A nanobody against a PEP-CTERM sorting domain-containing protein

A surface made of β-strands and their connecting loops poses a mixed chemical problem. A binder has to cover hydrophobic side chains while supplying partners for the polar groups that it takes out of water. The site on this target, a PEP-CTERM sorting domain-containing protein from Gammaproteobacteria, set phenylalanines and leucines among amides, hydroxyls and charged groups. All structures and binding outcomes described here were computed, not measured.

The target sequence was: MKHFTYALALAGLLGLNAGAQAAIVSVDVDRFEEGFQNIQDTTLDSAPVTDTVSLTPANGVATSRTVAINVLSYSAGATNQLTVTADPTVSLLDVINEVGEDSEVRVSWVIPASLIPNDAFNTFFRIAVLQSDGNDLSVEFLLNGTALGNFAVPGNTFNQDLLFTASAAQINAGGTLEMIINGQAGWDADFDDIGFAYETPTAAPEPVSLALFGAGLIGMRRLRRRAIPA

The starting nanobody was: EVQLVESGGGVVQPGGSLRLSCAASGFTFSDYTMAWYRQAAGIERELIASILQNGGKNYVDSVKGRFTISRDNSENTMYLQMNSLRAEDTGLYYCARFDFGDWFTEYWGQGTLVTVSS

Computed backbone of the complex, before any changes:
């Protein structure tokens, strides 16, 4: 279950900690519930294959998603092919390389400016690796060309969140968020939705009524993706 | 029950080093992303570093190049090596556990105090 929680409590001294919390807010960037894409690269050339779809606010704050893929090498006798599928029927991004095939996958989102309060802190992006095959891969995030982090993901990873820190100012600039994925030859992986979270400074308690409306729908969304991966 | 116990805090001069430890029990440590937070007086806790179950690491800009997060899954322990310490690094340091799919943690240690002063 993906939690988002609006912290309600204010403690007098931080050392007490009972019920004291900053307000924590999560924002979906892309739920992978819109914008079907199925693209293939079957050639070893310098030209990536690219596809762009528009996204609506029902799917998160990104207004578009671009997938750009390029096969980098393959073993002799391989006849296929990197396939990348953004599939709203299962709400995930799926990457399949043929055995012996190495590739680069770039996923880019356009996000609006001014998404969060200027005094927000503890801001980070999250995307889930639902599963990977026995091949290692790496994931890098950039925001407007600035690297936010790079993770090595060993083969046979299951249910691993990747967390990339960013400042409130970086998020509020908006622009292009980019995920770059590479791996050992033959790598496969499935990714779940991407979003970010932030905290706001401690304030008077307030109802979590808006989170409850969103949590009802988001709670159902989390159930679809929390079973043990196949 | 989940327990996280920090240790290794102390008093150090600017430019000095400390190594913090977080001993974990009551759960399968290797299944979770872990993180370090710090809290200066009068300020909310701030995330400073995180480490994936597979060892992947991320840092906020203020500590990059000075702090190194690590974990030893066989000992159920996470570490924070802090080098080139500065006065602004003074505070309580907490370890935390993140559950898959959660945007926040409910699992905190009690903190270990780091004081950087001449």
């Amino acid at each position: 279950m993906k939690h988002f929680t609006y912290a309600l409590a204010l403690a007098g001294l931080l050392g007490l900690n009972a019920g004291a919390q900053a307000a924590i807010v999560s924002v979906d960037v892309d739920r992978f519930e819109e914008g079907f894409q199925n693209i293939q690269d079957t050639t070893l050339d310098s030209a990536p294959v690219t596809d762009t779809v528009s996204l609506t606010p029902a799917n998160g704050v990104a207004t578009s998603r671009t997938v750009a893929i390029n096969v980098l090498s393959y073993s002799a006798g391989a006849t296929n092919q990197l396939t990348v599928t953004a599939d709203p029927t299962v709400s995930l991004l799926d990457v399949i390389n043929e055995v012996g095939e190495d590739s680069e996958v770039r996923v880019s989102w356009v996000i609006p400016a001014s998404l969060i309060p200027n005094d927000a802190f503890n801001t980070f992006f999250r995307i889930a690796v639902l599963q990977s095959d026995g091949n290692d891969l790496s994931v890098e995030f950039l925001l407007n060309g600035t690297a936010l982090g790079n993770f090595a993901v060993p083969g046979n990873t299951f249910n691993q969140d990747l967390l990339f820190t960013a400042s409130a100012a970086q998020i509020n600039a908006g622009g292009t968020l980019e995920m770059i994925i590479n791996g050992q030859a033959g790598w496969d992986a499935d990714f779940d939705d991407i979003g970010f979270a932030y905290e706001t400074p401690t304030a008077a308690p307030e109802p979590v009524s808006l989170a409850l409306f969103g949590a009802g729908l988001i709670g159902m969304r989390r159930l679809r993706r929390r079973a043990i991966p196949a | 029950e989940v327990q996280l116990v920090e240790s290794g805090g102390g008093v150090v001069q600017p430019g000095g080093s400390l190594r913090l430890s977080c001993a974990a029990s009551g759960f399968t440590f290797s299944d979770y992303t872990m993180a370090w937070y710090r809290q200066a007086a009068g300020i909310e806790r701030e995330l400073i570093a995180s480490i994936l179950q597979n060892g992947g690491k991320n840092y906020v800009d203020s500590v990059k190049g000075r702090f190194t997060i690590s974990r030893d899954n066989s000992e159920n322990t996470m570490y924070l090596q802090m080098n080139s310490l500065r006065a602004e690094d003074t505070g309580l340091y907490y370890c935390a556990r993140f559950d898959f799919g959660d945007w926040f943690t409910e699992y905190w240690g009690q903190g270990t105090l780091v004081t950087v002063s001449s």

Residues are numbered sequentially along each chain, not by an antibody scheme. In the starting model, the nanobody's CDR2 lay along the target stretch from Leu148 to Thr165. CDR3 reached target residues including Ile24, Phe124 and Arg126, while the framework met the target loop at Phe121 and Asn122. Each candidate carried one mutation in the nanobody and was compared with the current lead, initially this starting design.

The first candidate carried F104I in CDR3, where Phe104 rested against target Ile24. The mutation was predicted to boost binding, and the candidate became the current lead. Ile104 kept that contact in a shifted pose. Framework Tyr37 gained a hydrogen bond to target Asn122 and framework Arg45 a salt bridge to target Glu199, although binder backbone hydrogen bonds to target Asn122 and Arg126 were lost. The smaller side chain may have let the whole nanobody settle more favorably.

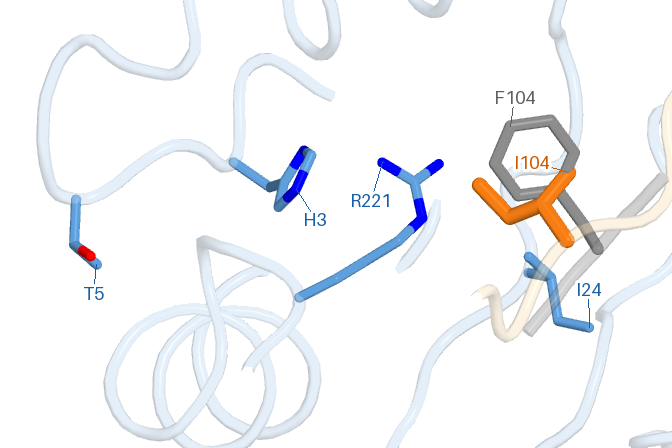
F104I is shown with the old side chain in gray, the new one in orange, and target His3, Thr5, Ile24 and Arg221 in blue. Throughout, dashed lines are the polar contacts of just the one model drawn; the text goes by what most predictions agree on, which may be fewer bonds.

K57R changed a CDR2 lysine that only grazed target Asn150, Phe151 and Ala152. Predicted binding diminished, so the lysine stayed. Arginine made equally faint contact, but the pose moved and the backbone of binder Gln53 lost its hydrogen bond to target Gln160. With the charge conserved, the cost was probably indirect.

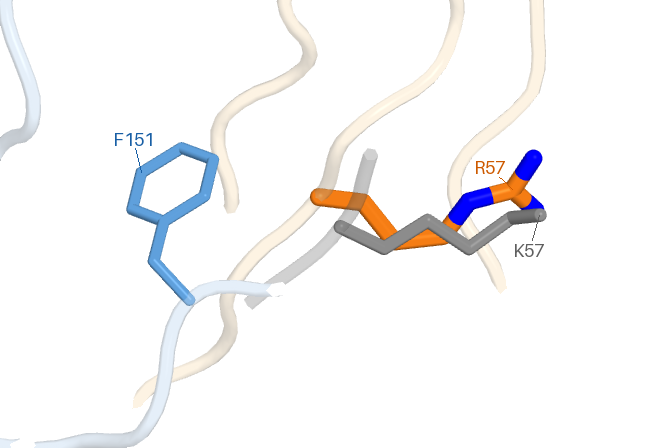
K57R is shown beside target Phe151.

L52I rearranged a CDR2 side chain that lay against target Phe151, Gln160 and Leu162. This change was predicted to boost binding and was carried forward with F104I. Ile52 retained those neighbors and also reached target Val153. Binder Thr33 gained a hydrogen bond to the backbone of target Asp161, while hydrogen bonds from binder Gln53 to target Gln160 and from binder Gly101 to target Asp161 were lost. Branching closer to the backbone apparently suited this largely hydrophobic patch.

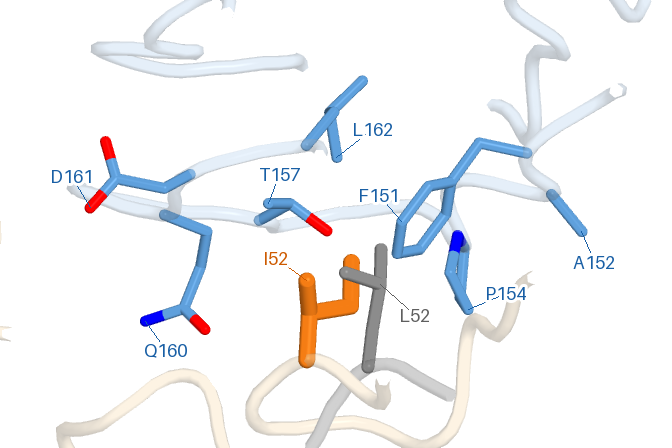
L52I is shown among target residues including Phe151, Gln160 and Leu162.

N58R replaced a CDR2 asparagine that, in the current lead, touched target Phe151 and hydrogen-bonded to the backbone of target Leu163. The mutation was predicted to diminish binding greatly and was dropped. The complex could not be modelled reliably, leaving the arginine's contacts unknown. A long, charged side chain was plausibly a poor substitute for a short amide so near the target backbone.

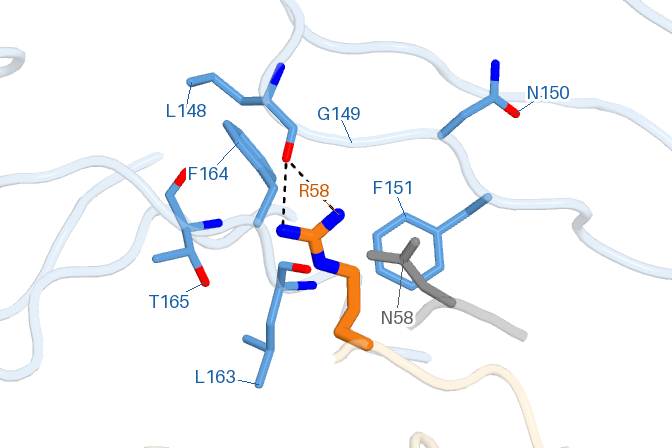
N58R is shown with target residues including Phe151, Leu163 and Phe164.

N58V put a small hydrocarbon side chain in place of the same asparagine. Here too, predicted binding fell sharply, and Asn58 was retained. Valine lay against target Gly149 and Phe151 but could not make the hydrogen bond to Leu163. Binder Gly56 gained a backbone hydrogen bond to target Ala152, whereas binder Leu47 and Asn54 lost their respective contacts with target Leu163 and Thr157. Together, the arginine and valine results suggested that this position needed a compact side chain able to bond to the target backbone.

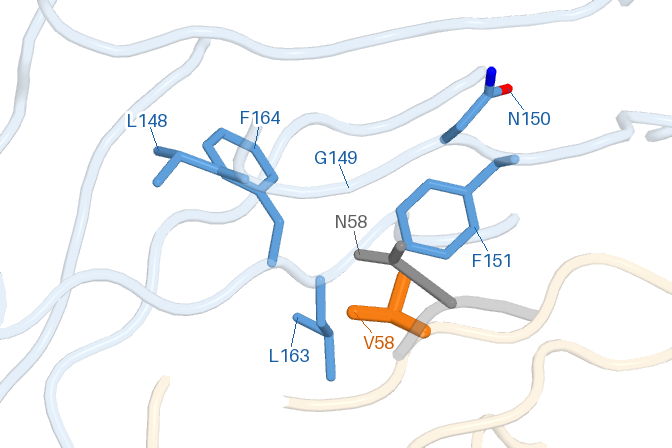
N58V is shown with target residues including Gly149, Phe151 and Leu163.

In Q53L, leucine replaced a CDR2 glutamine that hydrogen-bonded to the backbone of target Phe158, lay against target Gln160 and bonded to the latter through its own backbone. Binding was predicted to be much diminished, and the current lead stood. Leucine still touched Gln160, but the hydrogen bonds were gone, as was the one from binder Asn54 to target Thr157. The amide had probably helped hold CDR2 in register with the target loop.

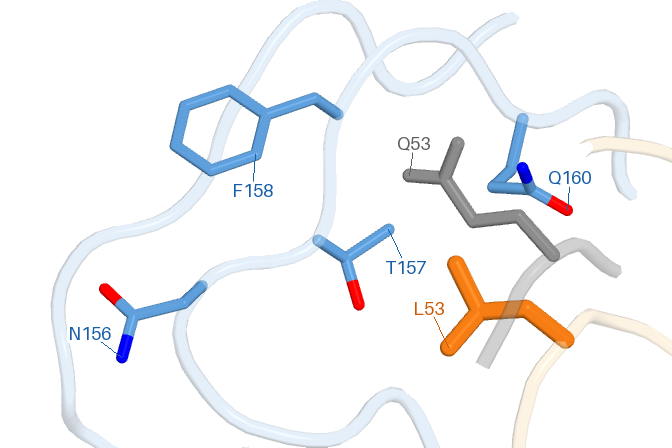
Q53L is shown with target Asn156, Thr157, Phe158 and Gln160.

F100S removed a CDR3 ring that contacted target Ala128, Val129, Leu130, Asn159 and Gln160. It was predicted to leave binding about unchanged and was not adopted. Serine only brushed target Arg126 and Asp161, and binder Thr33 lost its hydrogen bond to target Gln160. The contacts did not explain this tolerance, though the ring may have contributed less than its many neighbors implied.

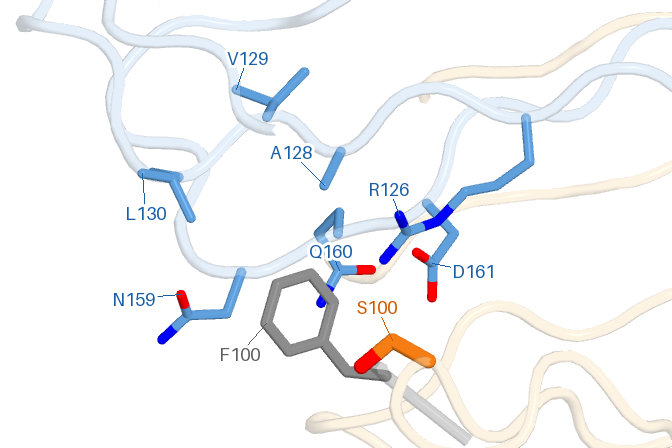
F100S is shown with target residues including Arg126, Ala128, Leu130 and Asp161.

T33S removed a methyl group from a CDR1 threonine that hydrogen-bonded to target Gln160 and to the backbone of target Asp161. The prediction was for diminished binding, so threonine remained. Serine preserved the same hydrogen bonds, and binder Asn54 even gained one to the backbone of target Asn156. No lost contact accounted for the result, but threonine's branch may have steadied the hydroxyl in a useful orientation.

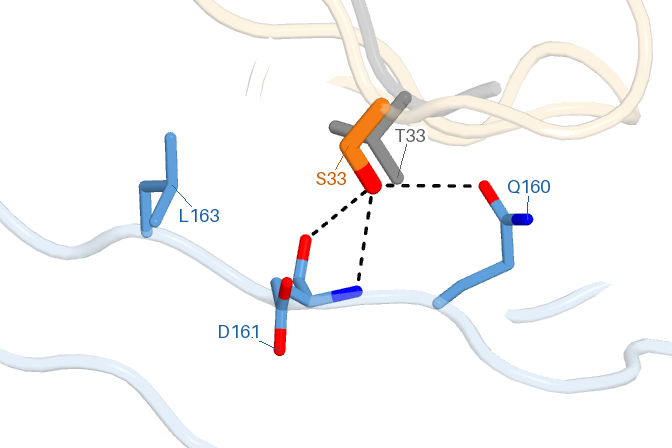
T33S is shown with target Gln160, Asp161 and Leu163.

N54W introduced an indole into CDR2, where Asn54 leaned on target Pro154 and hydrogen-bonded to target Thr157 and the backbone of Gly155. This was predicted to diminish binding severely, and the candidate was set aside. No dependable placement of the nanobody emerged. Tryptophan was probably too bulky for the space beside this loop and unable to reproduce the amide's bonding.

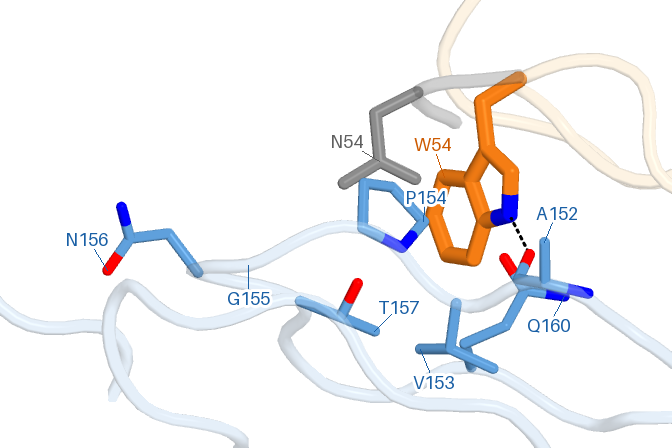
N54W is shown beside target residues including Pro154, Gly155 and Thr157.

F98M altered a CDR3 phenylalanine seated against target Phe124 and Leu163. Predicted binding diminished, and the ring was kept. Methionine reached the same residues in a shifted pose, so any local explanation lay in the quality of the contact. A flat, rigid ring may have covered this hydrophobic surface better than a flexible thioether.

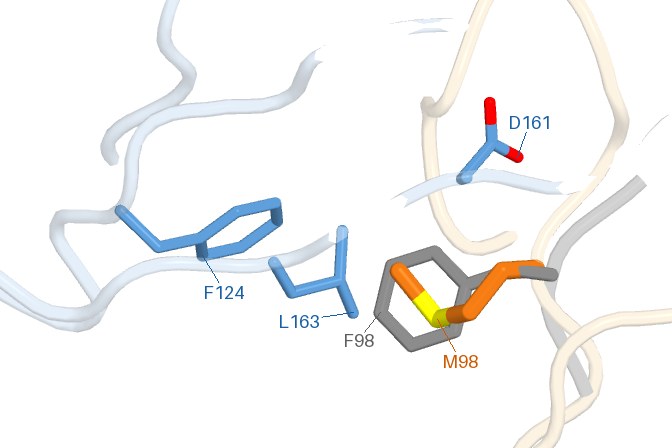
F98M is shown with target Phe124, Asp161 and Leu163.

K57Y returned to the CDR2 lysine at the fringe of target Asn150, Phe151 and Ala152. Tyrosine was predicted to diminish binding and was not carried forward. The pose moved, but the ring engaged those residues no more closely. Both arginine and tyrosine have broad, flat ends that may have disturbed the seating of CDR2, although the contacts gave no clear cause.

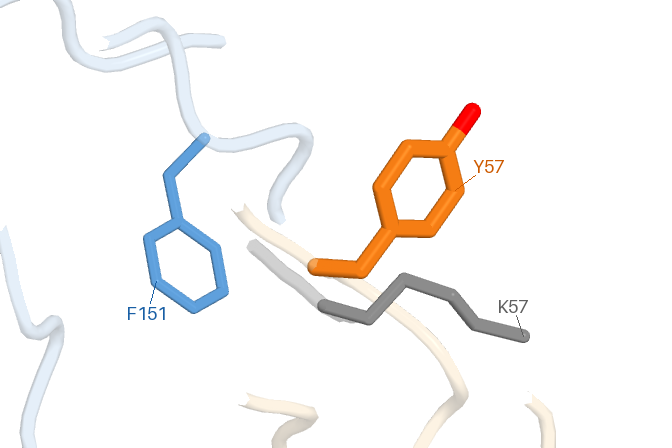
K57Y is shown beside target Phe151.

W103D put a small acid in place of a CDR3 tryptophan that spread across target Ser26, Arg126 and Asp193 through Phe196. The mutation was predicted to boost binding, and it joined F104I and L52I in the current lead. Asp103 itself made only glancing contact with target Ile218. In the new pose, however, binder Asp102 met target Arg222 and binder Thr33 touched target Leu163, although binder Glu106 came near the like charge of target Glu199. The benefit probably came from a rearrangement allowed by removing the indole, more than from any bond made by the new aspartate.

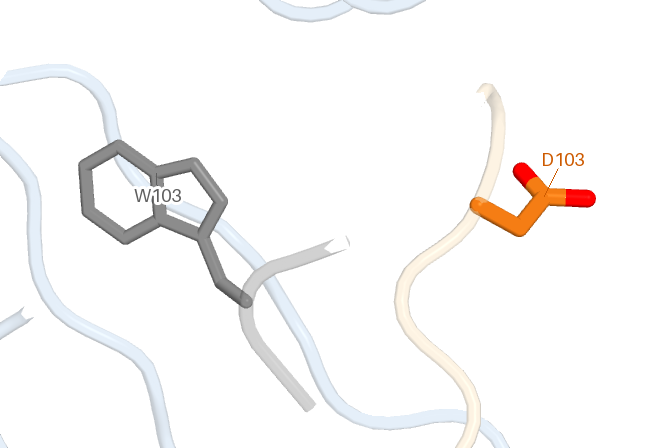
W103D is shown with the old binder laid onto the new pose and no target residue near enough to be drawn.

G56Y added a large side chain to a CDR2 glycine that lay just within reach of target Phe151, Ala152 and Pro154. Predicted binding was greatly diminished, and glycine stayed. The model gave no trustworthy arrangement to inspect. There may have been no room for a ring, or the turn may have needed backbone angles that glycine adopts most easily.

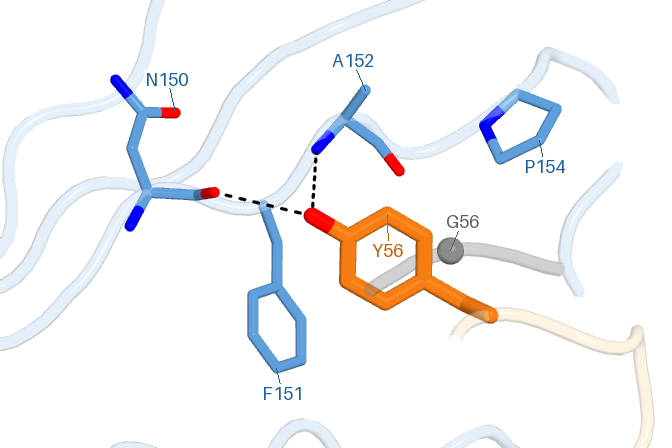
G56Y is shown with target Asn150, Phe151, Ala152 and Pro154.

D102K reversed the charge of the CDR3 aspartate that formed a salt bridge with target Arg222. The reversal was predicted to diminish binding and was not kept. In a shifted pose, Lys102 paired with target Glu33, touched target Asp193 and hydrogen-bonded through its backbone to target Ser26, but it also approached the positive charge of target Arg31. Binder Ile104 gained contact with target Phe124 and Arg126. These additions apparently did not repay the lost arginine pairing and the new repulsion.

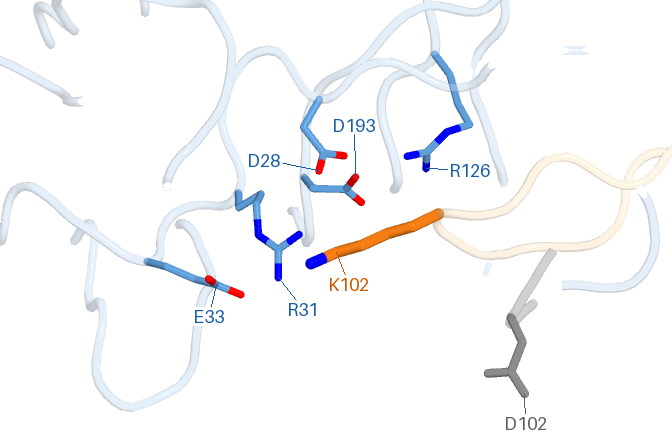
D102K is shown with the old binder laid onto the new pose, near target Asp28, Arg31, Glu33, Arg126 and Asp193.

The best design overall was L52I/W103D/F104I. Together these mutations were predicted to boost binding greatly over the start, and the interface was modelled with confidence.

Its sequence was: EVQLVESGGGVVQPGGSLRLSCAASGFTFSDYTMAWYRQAAGIERELIASIIQNGGKNYVDSVKGRFTISRDNSENTMYLQMNSLRAEDTGLYYCARFDFGDDITEYWGQGTLVTVSS

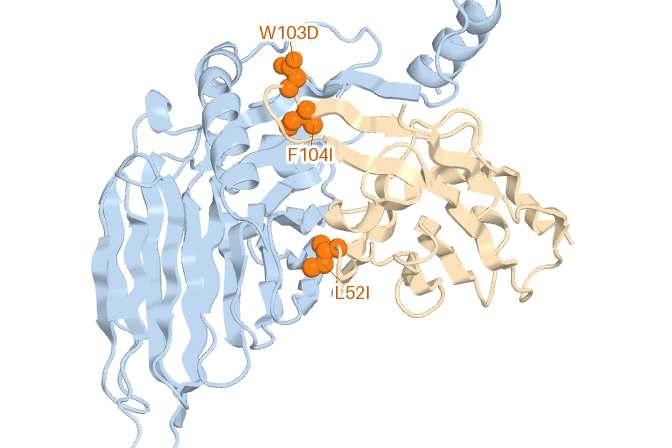
The whole final complex is shown with the target in pale blue, the binder in pale orange and the side chains that differ from the start as orange spheres.

For this target, the predictions favored a binder anchored by a closely fitted CDR2. Amides at binder positions 53, 54 and 58 supplied hydrogen bonds to the target's loop and strands, often to the backbone, and glycine was preferred at 56. Binder Ile52 suited the hydrophobic patch of target Phe151, Val153 and Leu162. Outside CDR2, the binder did best with threonine's branched, hydroxyl-bearing side chain at 33 and an aromatic ring at 98, facing target Phe124 and Leu163.

Further along CDR3, the predictions favored less bulk, with aspartate at 103 and isoleucine at 104, and an acid at 102 to pair with target Arg222. Binder position 100 tolerated serine. The changes to avoid most were replacing the CDR2 amides with hydrophobic or long, charged side chains and placing a ring at 56. Reversing the charge at 102, or exchanging binder Lys57 for arginine or tyrosine, carried smaller but clear predicted costs.